# Side-chain substitutions in a nanobody against a UPF0102 protein

The target was the UPF0102 protein D6702_04340 from a Planctomycetota bacterium, possibly a single domain of it. The binder was a 118-residue nanobody.

Target sequence: MRDPRSGRRAEAFVARWLADTGWRLLARNLRTPYGEIDLLAVDPGGELVVVEVKARHPLSWLREEDALRPRQRARLGRALEWAAARRRWQGAMRVDLAAVELEGGRPRALAWFEDVETPAE

Starting nanobody sequence: QVQLVQSGGGLVQAGGSLRLSCAASVRGYINFPMGWYRQAPGKQRELVADIDIEGNTNYADSGKGRFTISRDNAKNTVYLQMNRLKPEDTAVYYCHAELGTSPDDEAWGQGTQVTVSS

Predicted starting complex, target first:
């Protein structure tokens, strides 16, 4: 689905969730040479995180490979490295995926996949 | 795989209070609609309260004003605070999660007995 309003609503919900759960939001819709970062934040443990947000109906695709293609994963990793360098970030960093199920245009459920660049063991 | 683990419940005198908890363990999911149902002997299971991921709540008339549902987004846990309990509240209480619109996309907790003595 390519409804820009759905993407904005999902992103706004995740941004609110980050604030409610102790994350520190650094940037939204950050442009980089490798594309746009939906949300850049520091998690409660102090790690720098790119959060890619996807809006979908239904959440039948819960596997990481179904949610992000390898090219998208690589792009987000490079974008994260670029953002980290500009902030002179020296700590841990990762790319996460937040999948938001919408119903009638409203957030219904949230799935979270940590560190989607790291191969599954 | 969805596991809903309930805690709380027990025996209490009329007018007392209890708090039920339900922690969800679902790979990947950290927020989804949740609620509480109850079933008294010889009766059908009925909704008590539910809450969506935006925090909007809905209450059955039987507990409205006495029961409060809440959730902790960081812990994937939902709570039911039950005040001014009546003998009519005696039932097995079940936590419920709705992951989708299909019957296969829901889960139930193991159930906890609440007994309110007069």
């Amino acid at each position: 689905m390519r409804d820009p309003r759905s993407g904005r609503r999902a992103e706004a919900f995740v941004a609110r969730w980050l604030a409610d759960t102790g994350w520190r939001l650094l940037a939204r819709n950050l442009r980089t040479p490798y594309g746009e970062i939906d949300l850049l934040a520091v998690d409660p443990g102090g790690e720098l995180v790119v959060v890619e947000v996807k809006a979908r109906h239904p959440l039948s695709w819960l596997r990481e490979e179904d949610a992000l293609r390898p090219r998208q994963r690589a792009r987000l990793g490079r974008a994260l490295e670029w953002a980290a360098a500009r902030r002179r970030w020296q700590g841990a960093m990762r790319v996460d995926l937040a999948a938001v199920e919408l119903e009638g245009g409203r957030p219904r459920a949230l799935a979270w996949f940590e560190d989607v660049e790291t191969p599954a063991e | 795989q969805v596991q809903l683990v309930q805690s709380g419940g027990g025996l209490v005198q009329a007018g007392g209070s209890l708090r039920l908890s339900c922690a969800a363990s679902v790979r990947g999911y950290i927020n989804f609609p949740m609620g509480w149902y109850r079933q008294a002997p010889g009766k059908q299971r009925e909704l008590v309260a539910d809450i969506d991921i935006e925090g909007n709540t809905n209450y059955a008339d039987s507990g409205k004003g006495r029961f409060t549902i809440s959730r902790d987004n960081a812990k994937n846990t939902v709570y039911l605070q039950m005040n001014r309990l009546k003998p009519e509240d005696t039932a097995v209480y079940y936590c419920h999660a709705e992951l989708g619109t299909s019957p296969d996309d829901e889960a139930w907790g193991q159930g906890t007995q609440v007994t309110v003595s007069s």

The site combined a helical surface bearing target F13, W17 and T21 with a strand that included target P107 to W112. From the nanobody's CDR1 loop, G28 made backbone hydrogen bonding with target W112, and I30 and N31 did so with target L110. I30 also lay against target W17, L110 and W112, and P33 against target R108. In CDR2, I53 and E54 met target F13 and P107. In CDR3, E98 and L99 bonded through their backbone to target R108, while framework residue A74 rested on target T21.

All structures and binding outcomes described here were computed, not measured. Numbering is sequential along each chain, rather than by an antibody scheme. Each candidate was made from, and compared with, the best design so far, called the reference.

## Y29G

The Y29G candidate showed reduced predicted binding to the target. In the starting design, this CDR1 tyrosine had only grazed target L62, L110 and A111. Glycine removes the side chain and frees the backbone, which may have left the loop less ordered. The candidate could not be placed reliably on the target, however, so its contacts were unknown.

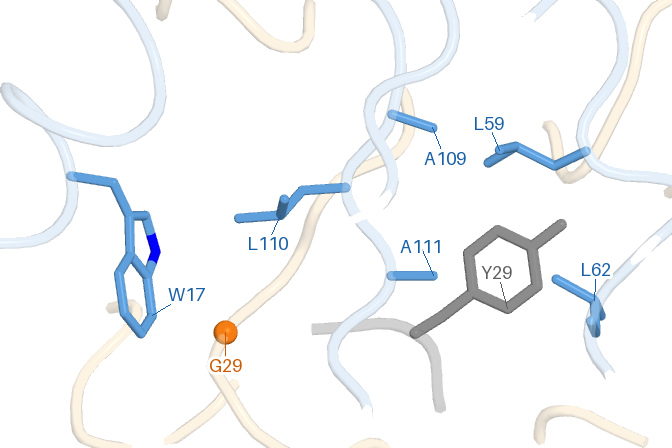
Y29G laid onto the earlier design's pose near target L62, L110 and A111, with the old side chain in gray, the new residue in orange and target residues in blue. Dashes in these pictures mark polar contacts in a single prediction; some don't hold up in repeat predictions, and the text doesn't count them.

## Y29I and P33Y

All told, the candidate with Y29I and P33Y was predicted to bind more weakly. Isoleucine replaced the lightly engaged aromatic ring at position 29, and a bulky tyrosine replaced the CDR1 proline that had rested against target R108. No dependable model of the complex emerged, and the loss could not be assigned to either substitution.

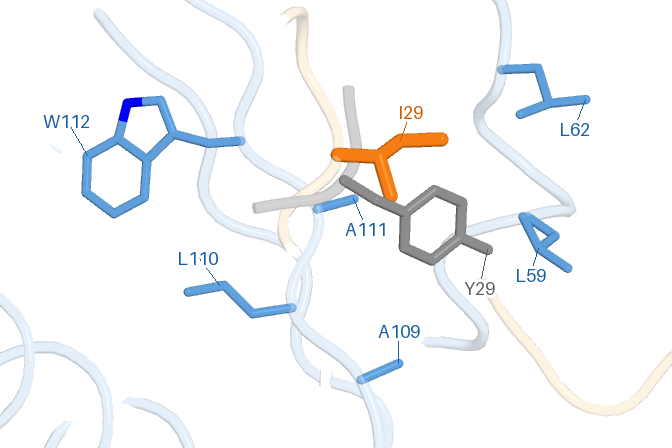
Y29I shown with nearby target residues, including L62, L110, A111 and W112.

## F32Y

The predicted effect of F32Y was to reduce binding. F32, in CDR1, had made only glancing contact with target R108 and A109. Tyrosine adds just a hydroxyl group, which can be costly if buried without a partner, but the candidate's placement was too uncertain to test that explanation.

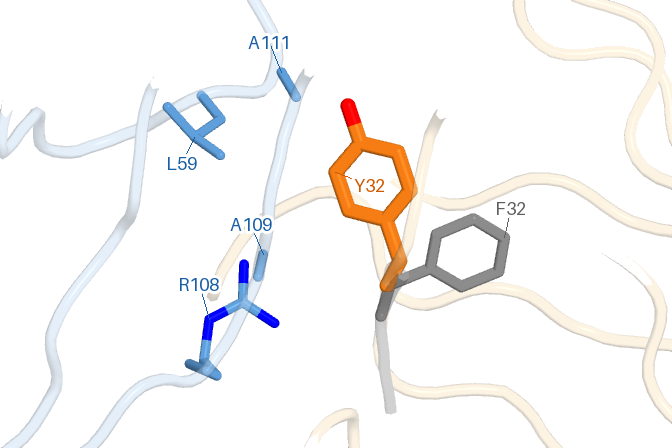
F32Y beside target L59, R108, A109 and A111.

## L99Q and T101I

With L99Q and T101I, the modelled hold of the binder on the target loosened. In CDR3, L99 had made a backbone hydrogen bond to target R108, while T101 had brushed target E103. The substitutions made the first position polar and the second hydrophobic. Without a trustworthy pose, their effects could not be separated.

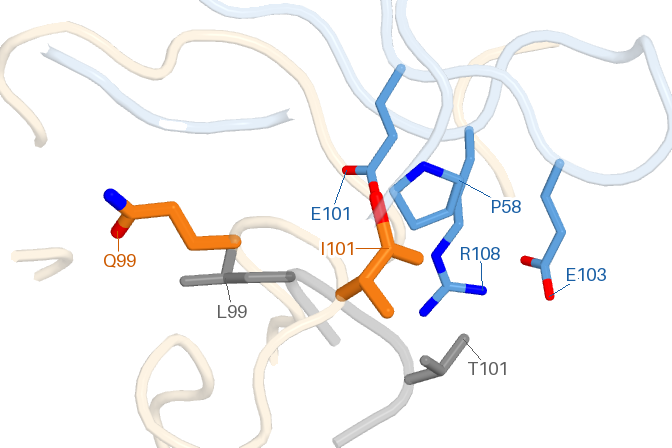
L99Q and T101I with target P58, E101, E103 and R108.

## G100F

G100F, compared with the reference, was predicted to reduce affinity. This CDR3 glycine had been at the fringe of the interface, just reaching target R108. Phenylalanine needs far more room and permits fewer backbone conformations. Either might have mattered, although the binding geometry remained unresolved.

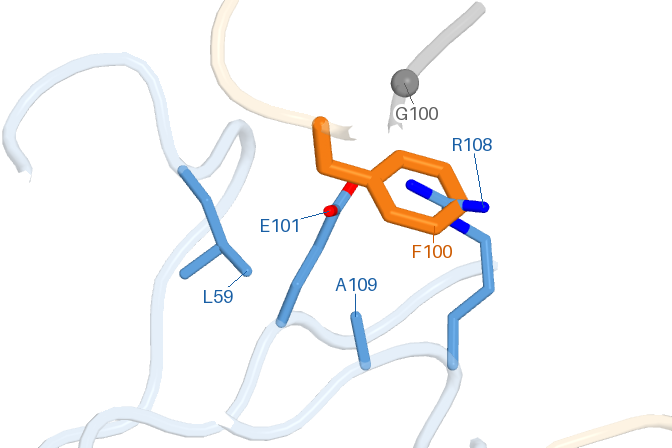
G100F laid onto the earlier design's pose, near target L59, E101, R108 and A109.

## Y29R and N31D

The candidate carrying Y29R and N31D showed reduced predicted binding. The substitutions put opposite charges into CDR1, where Y29 had skimmed hydrophobic target residues and N31 had paired with the backbone of target L110. Charged groups may have suited these surroundings poorly, but no reliable pose was found and neither substitution was tested alone.

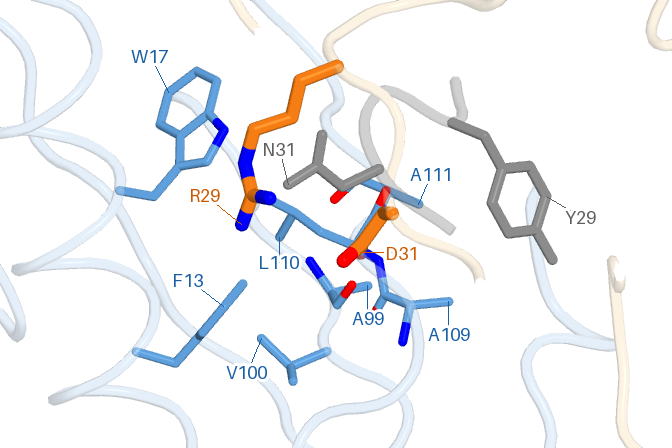
Y29R and N31D laid onto the earlier design's pose, among target residues including F13, W17, L110 and A111.

## I53N

Overall, the I53N candidate was predicted to bind much more weakly. I53 of CDR2 had nestled against target F13, P107, R108 and A109, where the helix met the strand. Asparagine is similar in size but polar. Although the new complex could not be modelled with confidence, the large loss suggested that this patch needed a hydrophobic partner.

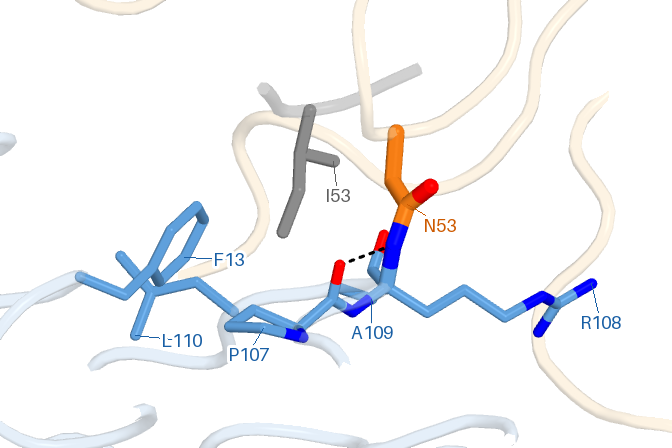
I53N with target F13, P107, R108, A109 and L110.

## E54I and E98Y

What E54I and E98Y did together was reduce predicted binding. E54 of CDR2 had lain against target F13 and P107, and E98 of CDR3 had made a backbone hydrogen bond to target R108. Removing both negative charges near an arginine-rich surface may have been unfavorable, though the uncertain pose left this an inference about the pair. The starting design remained the reference.

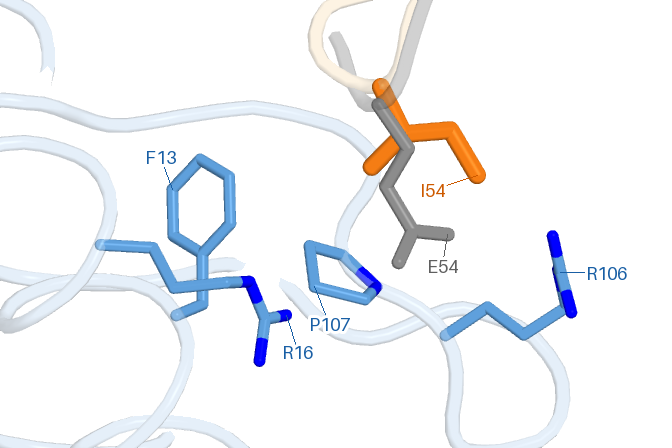
E54I with target F13, R16, R106 and P107.

## G28R and N31L

With G28R and N31L, the predicted hold on the target tightened greatly. R28 kept the backbone pairing with target W112 and added side-chain contact with target F113. L31 likewise kept its backbone pairing with target L110, and its side chain now settled against target F13, W17 and L110. Nanobody Y29 also gained a hydrogen bond to the backbone of target S60.

Both substitutions thus added side-chain contact while preserving main-chain bonds, and leucine plausibly suited the aromatic, nonpolar patch better than asparagine had. Their shares of the gain were not separable. Both were carried forward in the new reference.

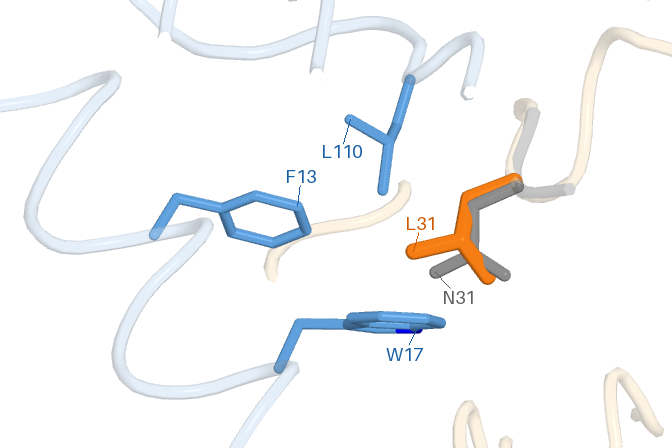
N31L against target F13, W17 and L110.

## P33A and D105S

P33A with D105S, compared with the reference, was predicted to reduce affinity. A33 retained only a trace of the proline's contact with target R108, and S105 in CDR3 lost the aspartate's marginal contact with target S60. The backbone hydrogen bond from nanobody E98 to target R108 also disappeared. Weaker support for that arginine was a plausible cause, but D105S could have contributed.

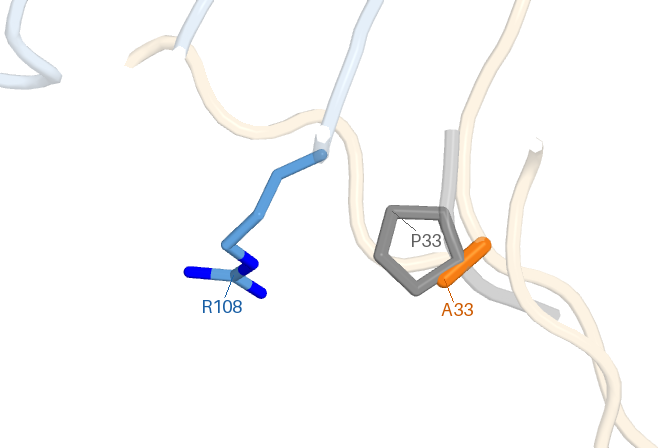
P33A beside target R108.

## N56D

The N56D candidate showed essentially unchanged predicted binding. N56 of CDR2 had scarcely reached target R106, whereas D56 formed a salt bridge with it. Meanwhile, nanobody Y29 lost its contact with target L59 and its hydrogen bonds to the backbone of target L59 and S60. These losses may have offset the gain, and exposed salt bridges often contribute little because water competes for both charges. N56D was not retained.

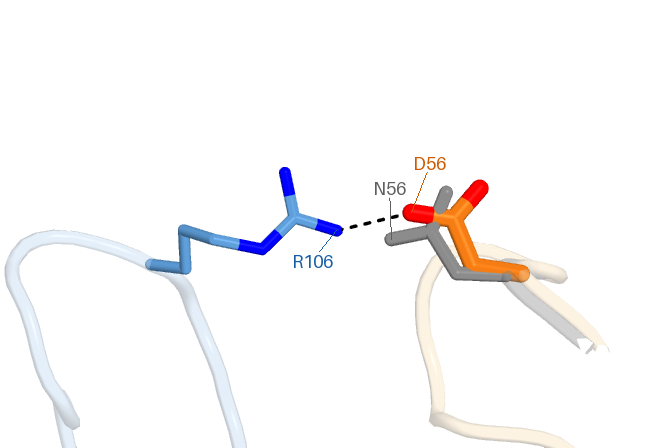
N56D beside target R106.

## P33E

On balance, the P33E candidate was predicted to bind more weakly. The glutamate formed a salt bridge with target R108, but nanobody E98 lost its backbone bond to that arginine, and Y29 lost contact with target A111. The same E98 bond had vanished in the candidate containing P33A. Proline's compact, rigid ring may therefore have supported the local geometry in a way that a complementary charge could not.

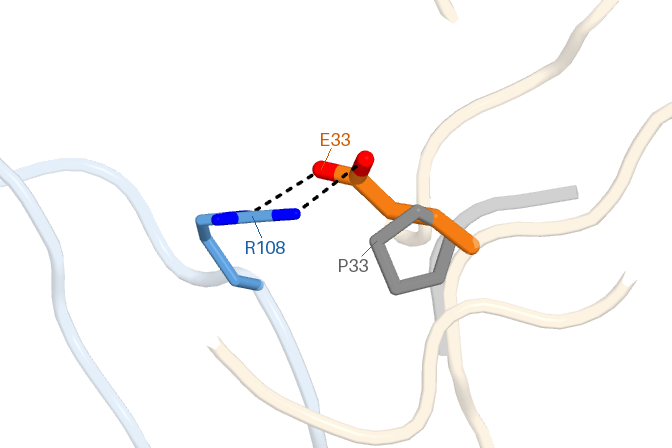
P33E beside target R108.

## L31I

The effect of L31I was a large boost in predicted binding. I31 kept the backbone pairing and side-chain contact with target L110 but gave up the leucine's contacts with target F13 and W17, so its own contacts did not explain the gain.

The surrounding loop had rearranged. Nanobody Y29 left target L59, lay against and hydrogen-bonded to target W17, and took over the backbone pairing with target W112 from R28. Isoleucine branches at its beta carbon and favors extended backbones, which may have encouraged this fit along the target strand. The candidate became the reference.

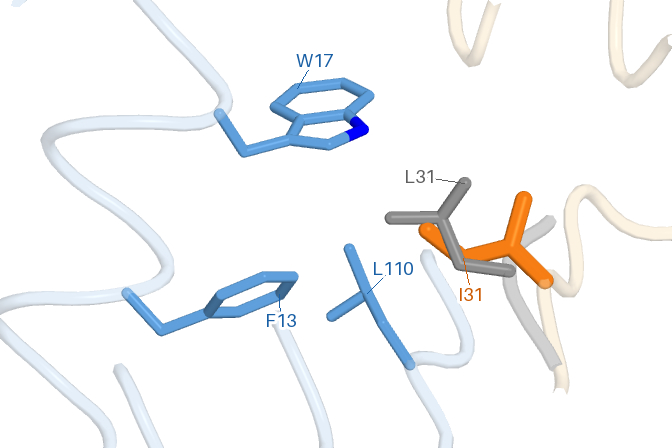
L31I with target F13, W17 and L110.

## I30V

With I30V, the predicted hold on the target loosened. In the reference, I30 of CDR1 now rested against target W61 and A111. Valine, shorter by a methylene group, still met A111 but no longer W61. Since both side chains are beta-branched, the loss most likely reflected insufficient reach.

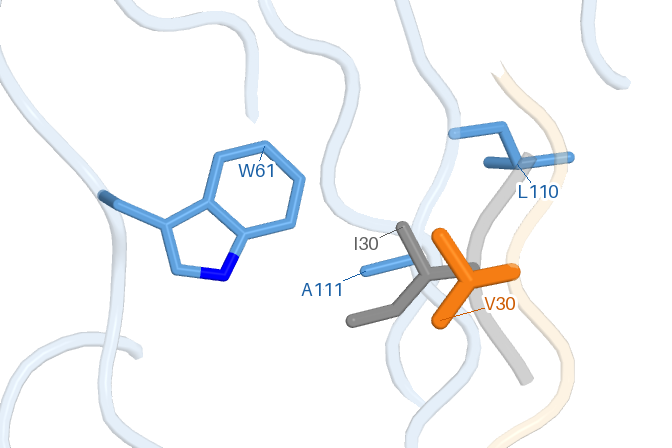
I30V with target W61, L110 and A111.

## I30L and L99F

I30L with L99F, compared with the reference, was predicted to reduce affinity sharply. L30 kept contact with target A111 but missed target W61, despite having the same volume as isoleucine. F99 lost the backbone hydrogen bond to target R108 and merely grazed that residue. Nanobody Y29 also lost its hydrogen bond to target W17. This candidate alone could not show which substitution mattered more.

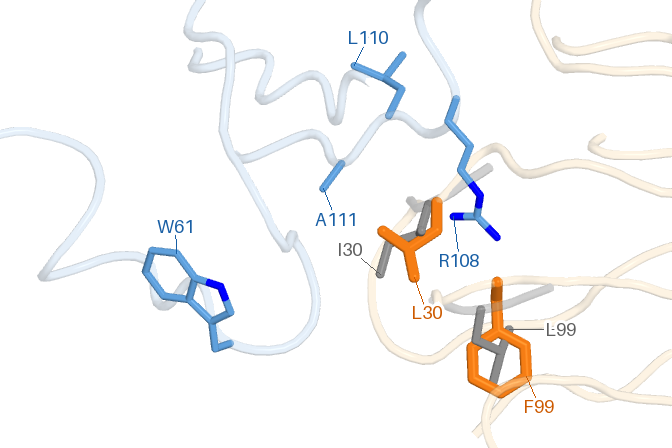
I30L and L99F with target W61, R108, L110 and A111.

## L99F

The candidate with only L99F showed greatly reduced predicted binding. F99 again lacked the backbone bond to target R108, making only faint contact with target E101, R108 and A109. CDR1 also slipped toward its earlier arrangement: R28 paired with target W112, I30 returned to target W17 and L110, and Y29 lost its contacts with W17 and its backbone pairing with W112.

The larger ring apparently disturbed both loops. Because L99F sufficed for a large loss, the cost of I30L in the preceding candidate remained uncertain.

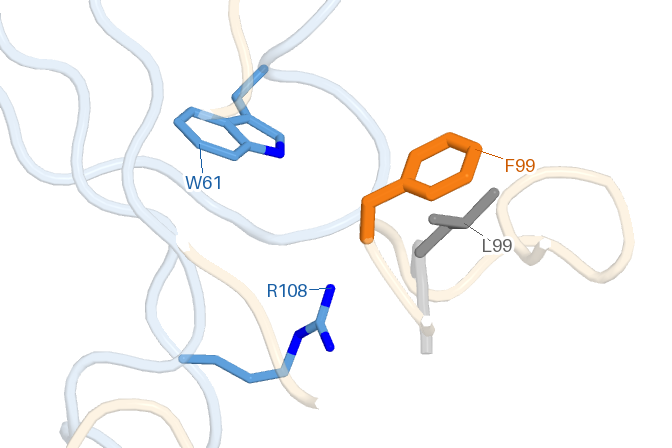
L99F with target W61 and R108.

## R28D

All told, the R28D candidate was predicted to bind far more weakly. In the reference, R28 formed a salt bridge with target E65 and lay against target F113. The short aspartate lost the salt bridge and only brushed target W112 and F113, while nanobody Y29 lost its hydrogen bond to target W17. Charge reversal near E65 and the loss of arginine's long side chain probably both contributed.

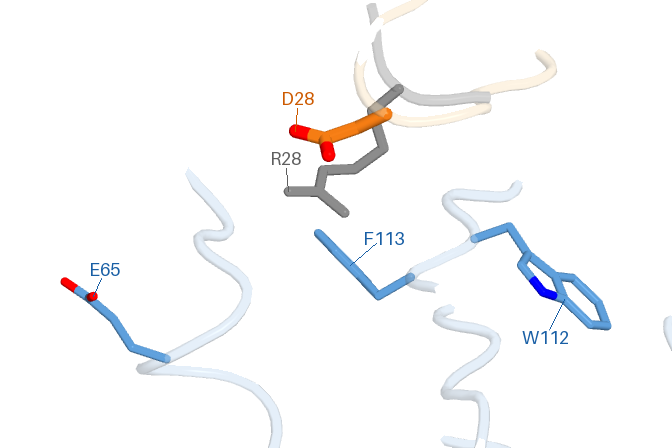
R28D with target E65, W112 and F113.

## The resulting design

The best design was the L31I candidate, which differed from the start by G28R and N31I. It was predicted to bind far more strongly than the starting nanobody, and its interface was modelled with confidence.

Final nanobody sequence: QVQLVQSGGGLVQAGGSLRLSCAASVRRYIIFPMGWYRQAPGKQRELVADIDIEGNTNYADSGKGRFTISRDNAKNTVYLQMNRLKPEDTAVYYCHAELGTSPDDEAWGQGTQVTVSS

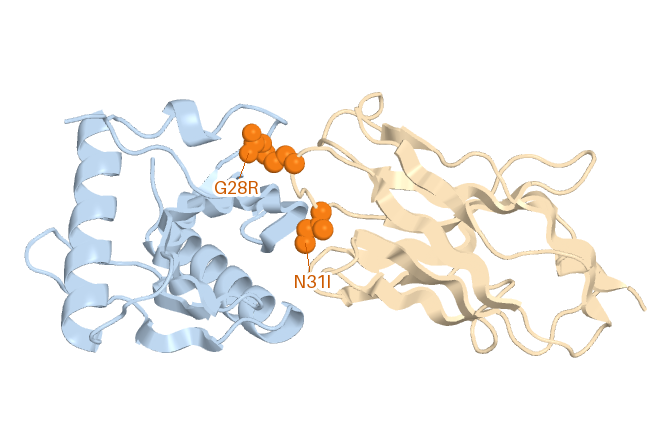
The whole final complex, with the target in pale blue, the binder in pale orange and the side chains that differ from the start as orange spheres.

## What the target wants from a binder

The predictions favored a CDR1 that paired its backbone with the target strand, through Y29 to target W112 and I31 to target L110. Position 28 suited a long, positive side chain reaching target E65 and F113, and the tyrosine at 29 both lay against and hydrogen-bonded to target W17. Isoleucine was preferred at 30, where it reached target W61, and at 31, where it surpassed leucine.

In CDR2, the predictions favored hydrophobic I53 against target F13 and P107. The neighboring E54 formed salt bridges with target R16 and R106 in the final model, although it was never varied alone. Around target R108, the favored arrangement kept nanobody P33 and the backbone hydrogen bonds of E98 and L99.

The predictions argued most strongly against aspartate at binder position 28, asparagine at 53 and phenylalanine at 99, and also against glycine at 29, valine at 30, tyrosine at 32 and phenylalanine at 100. New salt bridges from positions 33 and 56 brought no predicted gain, and each came with the loss of contacts elsewhere in the interface.